# Substitutions in a nanobody against a Rieske protein

The target was a Rieske domain-containing protein from Cytophagales.

Target sequence: MKTFTLGQSREQVMALIPDRGIKLVQLGTVKICVSRLGNEFFAFETLCPHQKTPLHQGQVTGLAEVICPLHHFRFDLHTGQVRSGNCAELKVYKNLLCEEGLQIFI

Starting nanobody, numbered sequentially: EVQLVESGGGLVQPGGSLTLSCAASGFISSFDYMAWYRQAPGKKRELVAGIFSDGIIYYMDSVKGRFTISRDNAKNSVYLQMNSLRAEDTAVYYCAALRSGPSGTTYWGQGTLVTVSS

Predicted complex (target, then binder):
């Protein structure tokens, strides 16, 4: 188990990840996507399970989903389950928003 | 005010077992995450095991298979069953609890000593 903290404060990480934005983030040797919906954050793998399309180029919906930009497959950001499409689940990671920033568990 | 109180530490022989308990008082909502950390003399505090309110669990590699973390959400309590104890497990063990969010904070206990020695 590895843990990482994104940012130096909760305010900084809220500013780094705009509402419904998706950012590609380097954590040590691993890259992940981080997105936000309101006050809730999501961490997930960078490439769509279907055809390896970069997910940071996709969209976040108000239903806590990420939409792959190529074929519009939709993945649940809490669980990684496919909501639209036929492929493997999206790998998602636990996170906690705390005073020191966004703690991510990989 | 939230207070975390650890118990269950003590002196045990190698191969023995101990159960650590931590109870939160002064807080009626569940925590998103509860964890056990440890710190041996001259070393950094390290995460031993953590458990989310939905039951997702993380262990450090050296304790996986020997230690079991559990929680009771209704009591805001977390437990660490430590089996097959080794001298390297000797440390002060700290309970931590966190509620995630824009106003969340991490609470720490004062620690309970575990000594594994012949």
């Amino acid at each position: 188990m590895k843990t990482f903290t994104l940012g130096q404060s909760r305010e900084q990480v809220m500013a780094l990840i705009p509402d419904r934005g998706i950012k590609l983030v380097q954590l040590g040797t691993v890259k992940i996507c981080v997105s936000r919906l309101g006050n809730e954050f999501f961490a997930f793998e960078t490439l769509c399970p279907h055809q390896k399309t970069p997910l940071h180029q996709g969209q976040v919906t108000g239903l806590a989903e990420v939409i792959c930009p190529l074929h519009h497959f939709r993945f649940d950001l809490h669980t990684g389950q496919v909501r639209s499409g036929n492929c493997a689940e999206l790998k998602v990671y636990k996170n906690l928003l705390c005073e020191e920033g966004l703690q991510i568990f990989i | 005010e939230v207070q975390l109180v650890e118990s269950g530490g003590g002196l045990v022989q190698p191969g023995g077992s101990l159960t650590l308990s931590c109870a939160a008082s002064g807080f009626i909502s569940s925590f998103d995450y509860m964890a056990w950390y440890r710190q041996a003399p001259g070393k950094k505090r390290e995460l031993v095991a953590g458990i989310f309110s939905d039951g997702i669990i993380y262990y450090m590699d050296s304790v996986k298979g020997r230690f079991t973390i559990s929680r009771d959400n209704a009591k805001n309590s977390v437990y660490l069953q430590m089996n097959s104890l080794r001298a390297e497990d000797t440390a002060v063990y700290y309970c931590a609890a966190l509620r995630s969010g824009p106003s969340g904070t991490t609470y720490w206990g004062q620690g309970t000593l575990v000594t594994v020695s012949s």

All structures were computed, and every change in binding reflects a model's assessment of the interface rather than a measurement.

## Round 1

The starting nanobody, the first reference, received p.Ile56Val, p.Pro102Val and p.Thr105Arg. Its Ile56 had packed against target Lys94, Pro102 had contacted target Arg10 and Asn39, and Thr105 had grazed target Glu99. The variant was predicted to bind more strongly and became the reference. All three positions kept their partners, so the contacts did not explain the gain.

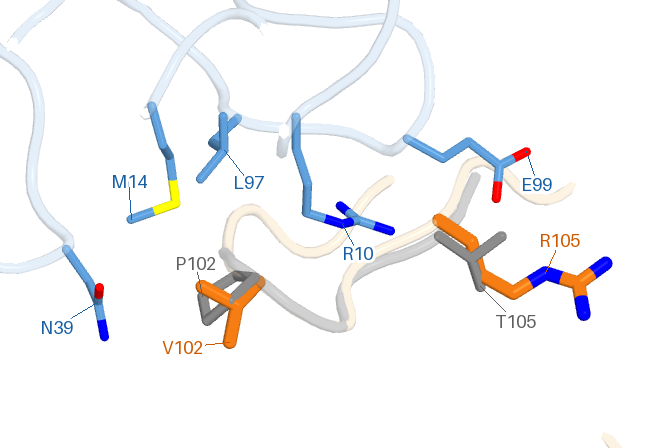
Substitutions p.Pro102Val and p.Thr105Arg, old side chains gray and new orange, with target Arg10, Asn39 and Glu99 in blue. The close-ups each come from a single predicted structure, whose polar contacts are dashed; the text counts only contacts that most of the models share.

## Round 2

Substitutions p.Asp54Asn and p.Leu98Tyr replaced the salt-bridge partner of target Lys94 and a leucine resting on target Leu96. Assessed against the target, the variant showed a large loss in predicted affinity and was dropped. It could not be placed reliably; lost charge or added bulk may have been responsible.

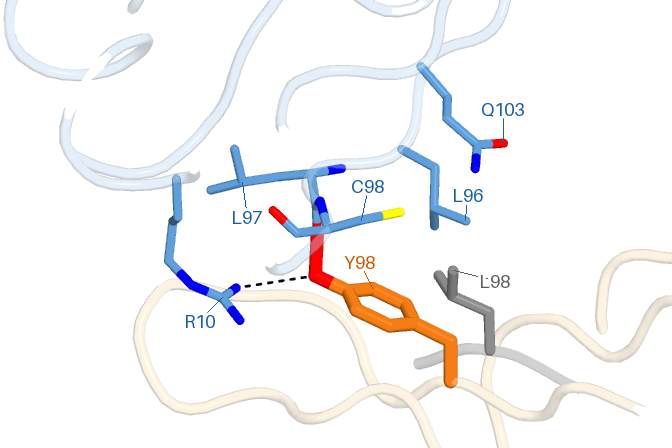
Substitution p.Leu98Tyr with target Leu96, Cys98 and Gln103.

## Round 3

Next came p.Tyr33Phe, p.Val102Pro and p.Arg105Lys. Binder Tyr33 had lain against target Leu96 and Phe105, Val102 had met target Arg10 and Asn39, and Arg105 had brushed target Glu99. In modelled binding, the variant was greatly improved, and it became the reference.

Binder Phe33 kept both hydrophobic partners, which may suit a ring without a polar hydroxyl, although no substitution was isolated. Pro102 touched target Asn39 without the backbone hydrogen bond to Arg10, and Lys105 had no stable partner. Binder Tyr58 gained target Thr3, while Leu47 exchanged target Met1 for Phe105.

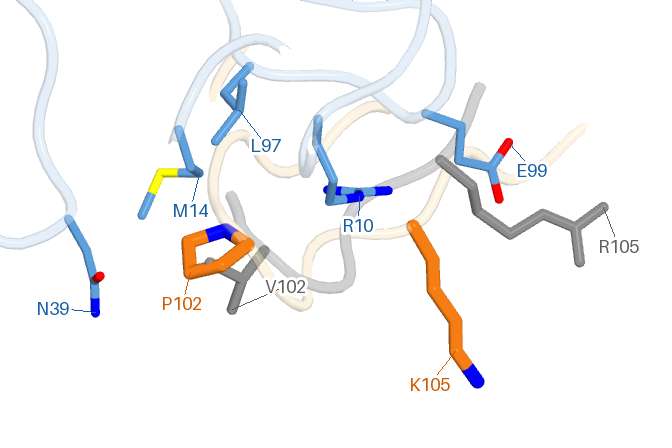
Substitutions p.Val102Pro and p.Arg105Lys with target Arg10, Asn39 and Glu99.

## Round 4

This round combined p.Phe33Asn, p.Asp54Glu and p.Leu98Ile. The old residues had, respectively, covered target Leu96 and Phe105, paired with Lys94, and skimmed Leu96, Cys98 and Gln103. The predicted effect on binding was strongly negative, and the reference stood. No dependable pose emerged, possibly because a small polar amide was a poor substitute for the aromatic ring.

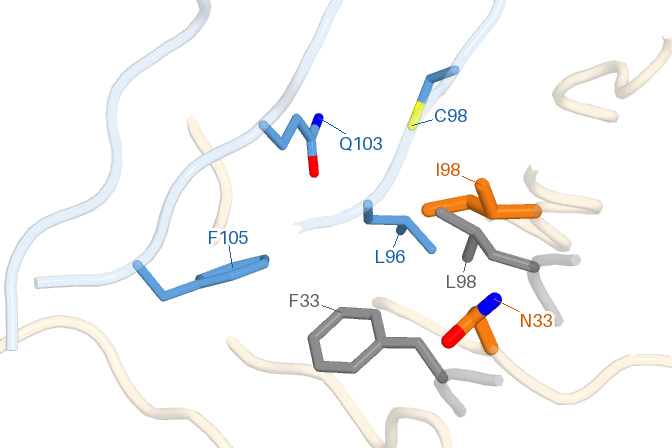
Substitutions p.Leu98Ile and p.Phe33Asn with target Leu96, Cys98 and Phe105.

## Round 5

Substitutions p.Leu98Thr and p.Gly104Ala changed that loosely engaged leucine and a glycine whose backbone hydrogen-bonded to target Arg10. The consequence was much worse computed binding, so neither was kept. Binder Thr98 packed against target Leu96 and Ala104 retained the bond, but binder Leu47 lost target Phe105. These modest changes did not readily explain the loss.

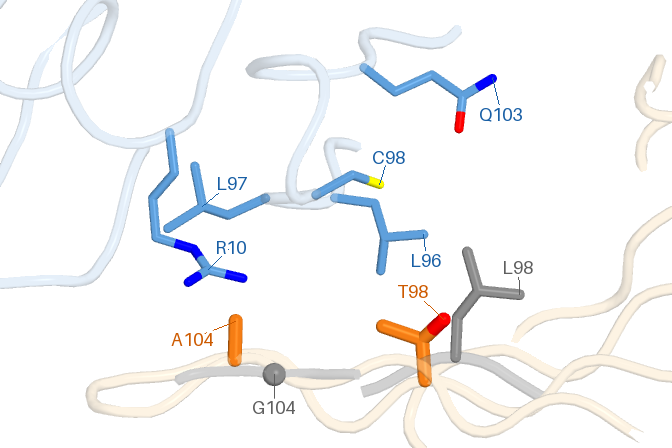
Substitutions p.Gly104Ala and p.Leu98Thr with target Arg10 and Leu96.

## Round 6

The substitutions were p.Phe52His, p.Tyr58Pro and p.Ser103Leu. Binder Phe52 had covered target Lys94, Leu96 and Phe105; Tyr58 had covered target Met1, Thr3 and Phe105; Ser103 had grazed target Arg10. With these introduced, predicted affinity fell sharply, and the reference remained. His52 and Leu103 kept the same neighbours, while Pro58 lost target Thr3. Histidine's polarity or proline's backbone constraint may have weakened the packing.

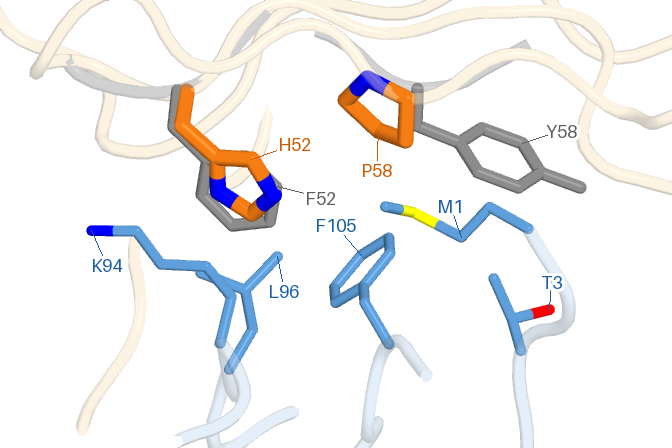
Substitutions p.Phe52His and p.Tyr58Pro with target Met1, Thr3, Lys94 and Phe105.

## Round 7

Here p.Val56Met and p.Tyr58Phe accompanied p.Gly101Tyr. Binder Val56 had touched target Lys94, Tyr58 had covered the target's Met1 patch, and the Gly101 backbone had hydrogen-bonded to target Arg10 and Leu97. The variant was expected to bind far more weakly and was discarded.

Met56 added target Met1 and Phe58 preserved the ring's contacts. Tyr101 lay against target Asn39 without either hydrogen bond, and binder Gly104 lost target Arg10, suggesting that bulk had rearranged the CDR3 loop.

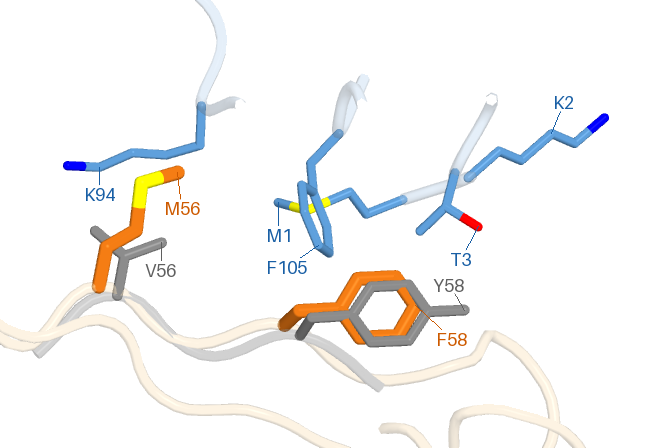
Substitutions p.Tyr58Phe and p.Val56Met with target Met1, Thr3, Lys94 and Phe105.

## Round 8

Substitutions p.Phe33Gln, p.Leu98Ile and p.Gly104Ala altered the ring on target Leu96 and Phe105, the leucine near target Cys98, and the glycine bonded to target Arg10. Against the target, this variant registered a large computed loss in affinity and was set aside. Binder Gln33 reached only target Leu96, Ile98 stayed peripheral, and Ala104 added target Cys98. Poorer coverage of target Phe105 plausibly contributed.

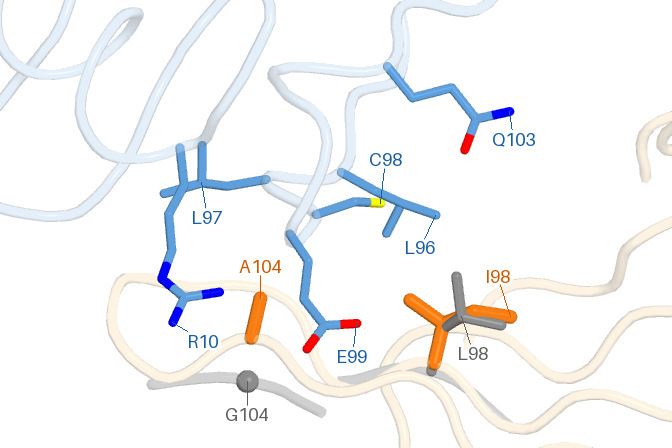
Substitutions p.Gly104Ala and p.Leu98Ile with target Arg10, Leu96 and Cys98.

## Round 9

This variant carried p.Phe33Trp, p.Asp54Glu and p.Gly104Asp, at positions that had engaged the target's Leu96–Phe105 patch, Lys94 and Arg10, respectively. Binding-wise, it was predicted to be severely impaired and was not kept. Its placement was uncertain. Aromaticity at binder position 33 and charge at 54 were conserved, so side-chain size or the loss of glycine may have mattered.

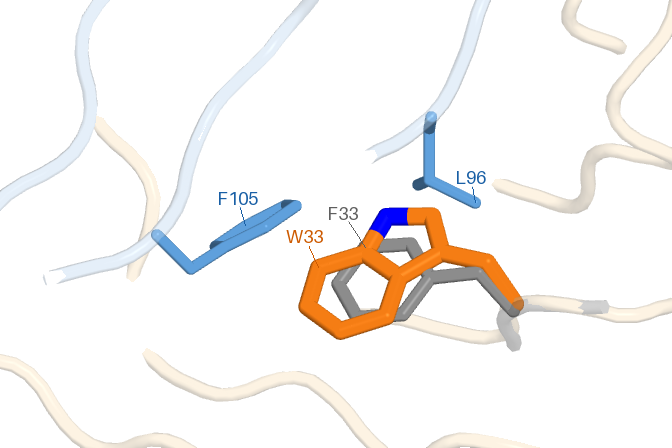
Substitution p.Phe33Trp with target Leu96 and Phe105.

## Round 10

The round introduced p.Ile57Asp, p.Tyr58Met and p.Ser100Asn. Binder Ile57 had brushed target Met1; Tyr58 had covered target Met1, Thr3 and Phe105; Ser100 had touched target Leu96 and hydrogen-bonded to the Leu97 backbone. The modelled effect on binding was strongly negative, leaving the reference unchanged.

Asp57 had no consistent partner, and Met58 traded target Thr3 for Lys94. Asn100 scarcely reached target Leu97, which also lost its bond to binder Gly101. Serine's small size may have allowed the two backbones to meet.

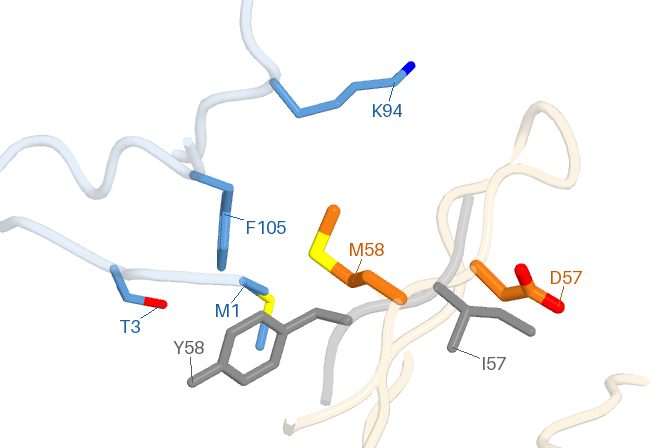
Substitutions p.Tyr58Met and p.Ile57Asp with target Met1, Thr3 and Lys94.

## Round 11

Substitutions p.Asp54Ser and p.Ser100His replaced residues bonded to target Lys94 and the target Leu97 backbone. As a result, predicted binding worsened greatly, and both were dropped. Without a trustworthy pose, disruption of those polar anchors was only a plausible explanation.

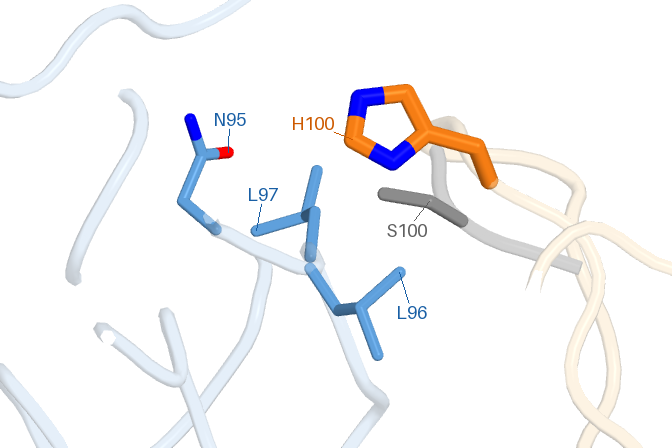
Substitution p.Ser100His with target Asn95, Leu96 and Leu97.

## Round 12

Next were p.Ile57Leu, p.Gly101Met and p.Gly104Gln. Binder Ile57 had grazed target Met1, both glycines had bonded to target Arg10, and Gly101 also to target Leu97. With these in place, computed affinity fell steeply, and the reference stayed.

Leu57 remained marginal, Met101 made no lasting contact, and Gln104 leaned on target Arg10 and Leu97. Binder Ser100 and Pro102 lost their contacts too, suggesting that the loop could not seat itself with larger side chains.

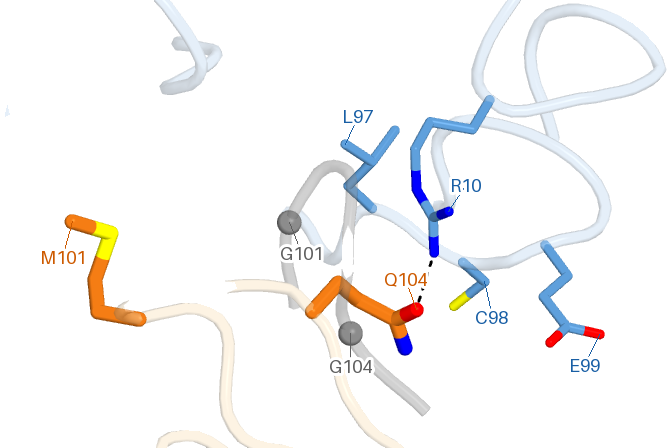
Substitutions p.Gly104Gln and p.Gly101Met with target Arg10 and Leu97.

## Round 13

Substitutions p.Ile57Tyr and p.Arg99Tyr, at residues lightly touching target Met1 and Leu97, joined p.Gly101Ala, at the glycine bonded to target Arg10 and Leu97. Much weaker binding than the reference's was predicted, and the variant was discarded. No convincing pose was found. Even a methyl group might have crowded the loop, but either tyrosine could also have contributed.

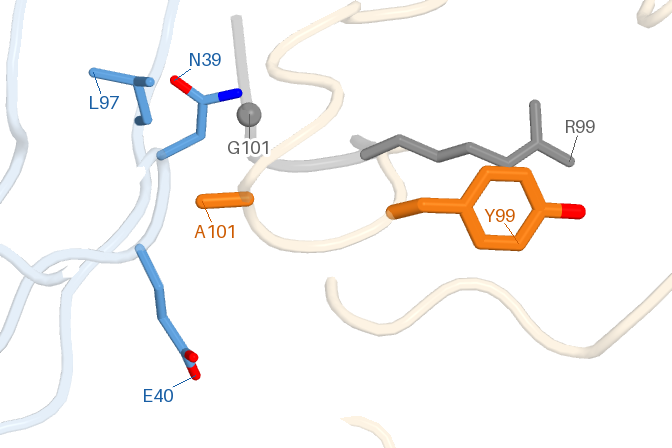
Substitutions p.Gly101Ala and p.Arg99Tyr with target Asn39, Glu40 and Leu97.

## Round 14

This round combined p.Tyr58Gly, p.Tyr59Phe and p.Gly101Asn. Binder Tyr58 had covered the target's Met1 patch, Tyr59 had skirted it, and Gly101 had bonded to target Arg10 and Leu97. Evaluated against the target, the variant showed a large predicted loss in affinity and was dropped.

The binder shifted: Gly58 hardly reached target Met1, Phe59 formed a backbone hydrogen bond with it, and Asn101 disengaged. Losing both a ring and the loop's hydrogen bonds probably allowed the movement.

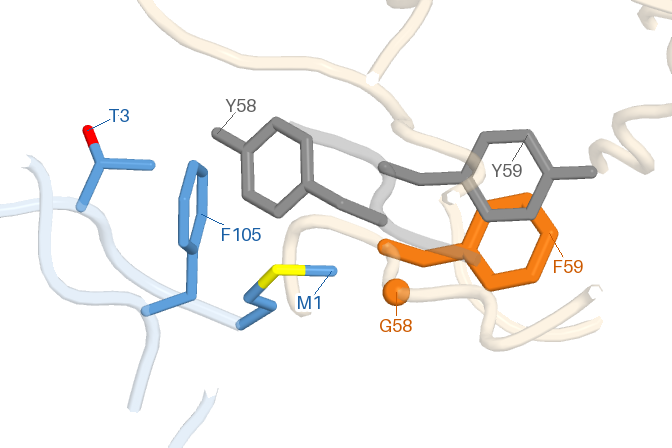
Substitutions p.Tyr58Gly and p.Tyr59Phe with target Met1, Thr3 and Phe105.

## Round 15

Substitutions p.Phe33Leu, p.Asp54Leu and p.Gly101Ala changed the ring on target Leu96 and Phe105, the partner of target Lys94, and the glycine bonded to target Arg10 and Leu97. In computed binding, the variant was heavily impaired, so the reference stood. Its pose was unresolved, perhaps because several anchors changed together.

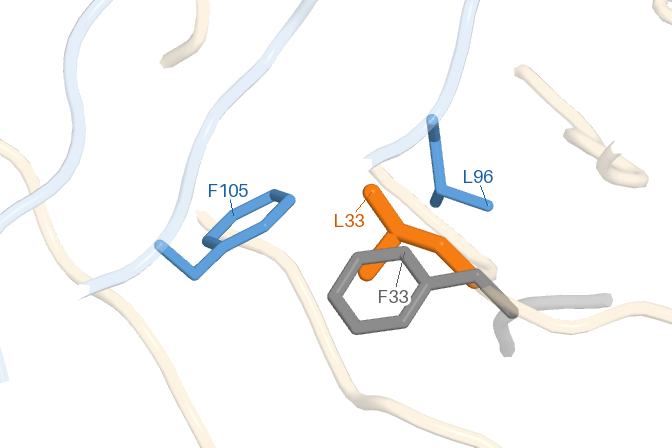
Substitution p.Phe33Leu with target Leu96 and Phe105.

## Round 16

Here p.Leu98Ile was paired with p.Ser103Asp. Binder Leu98 had skimmed target Leu96, Cys98 and Gln103, and binder Ser103 had grazed target Arg10. The predicted effect on binding was positive, and the variant became the reference.

Binder Ile98 packed against target Cys98, Asp103 had no stable partner, and Pro102 gained target Met14. The loop may have settled more snugly. Neither substitution could be credited alone, but the result suggested that the losses in rounds 4 and 8 came from the substitutions accompanying isoleucine.

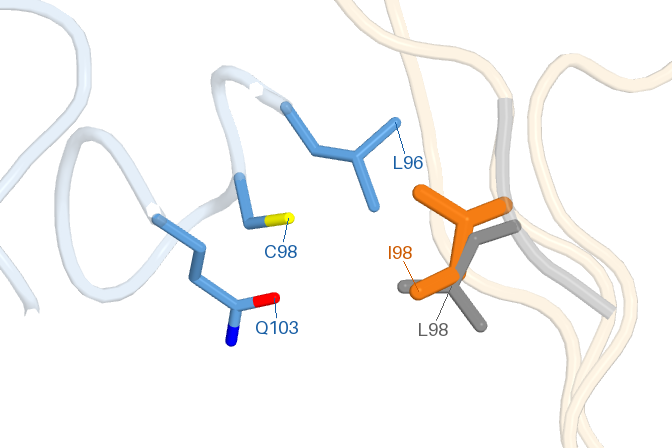
Substitution p.Leu98Ile with target Leu96, Cys98 and Gln103.

## Round 17

The substitutions were p.Phe33Tyr, p.Asp54Ile and p.Tyr59Arg. The old residues had, respectively, covered target Leu96 and Phe105, paired with Lys94, and brushed Met1. The consequence was far worse predicted binding, and none was kept.

The binder adopted another pose, with Tyr33 against target Leu24, Val25 and Gln26, Ile54 on target Leu16, and Arg59 backbone-bonded to target Thr5. Removing the salt bridge may have destabilized the original placement.

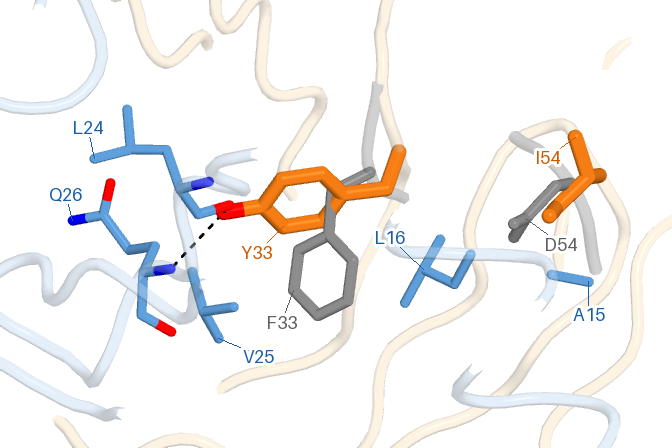
Substitutions p.Phe33Tyr and p.Asp54Ile, with the reference overlaid on the variant's pose, beside target Leu16, Leu24, Val25 and Gln26.

## The best design and what the target favors

The round 16 variant ranked highest, with far better predicted binding than the start and a confidently modelled interface. It carried p.Tyr33Phe, p.Ile56Val, p.Leu98Ile, p.Ser103Asp and p.Thr105Lys.

Final sequence: EVQLVESGGGLVQPGGSLTLSCAASGFISSFDFMAWYRQAPGKKRELVAGIFSDGVIYYMDSVKGRFTISRDNAKNSVYLQMNSLRAEDTAVYYCAAIRSGPDGKTYWGQGTLVTVSS

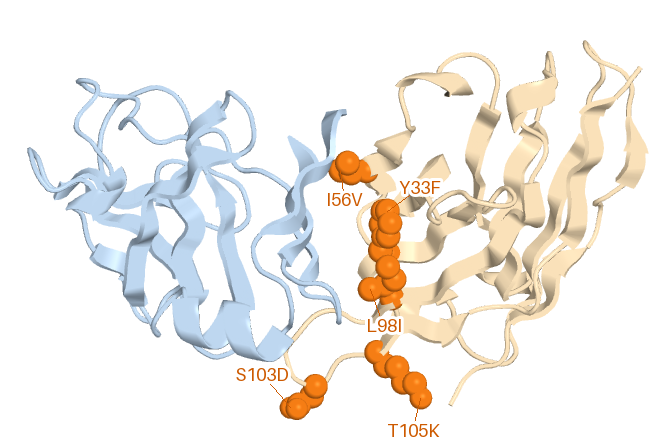
The final complex, with the target pale blue, the binder pale orange and side chains differing from the start as orange spheres.

Because substitutions always came in groups, preferences at single positions remained inferences. The predictions favored aromatic cover for the target's strands: binder Phe33 and Phe52 over target Leu96 and Phe105, and binder Tyr58 over target Met1, Thr3 and Phe105. Aliphatic binder residues completed the packing, with Leu47 on target Phe105, Val56 on target Lys94 and Ile98 on target Cys98. A short acidic side chain at binder position 54 supplied the salt bridge to target Lys94; every variant replacing this aspartate, even with glutamate, had an uncertain or different pose.

In the binder's CDR3, the predictions favored small residues that let the backbone approach: Ser100 and Gly101 hydrogen-bonded to target Leu97, and Gly101 and Gly104 to target Arg10, while Pro102 rested on target Met14 and Asn39. They disfavored combinations that put polar amides at binder position 33, removed the ring at 58, replaced Asp54, or enlarged Ser100, Gly101 or Gly104.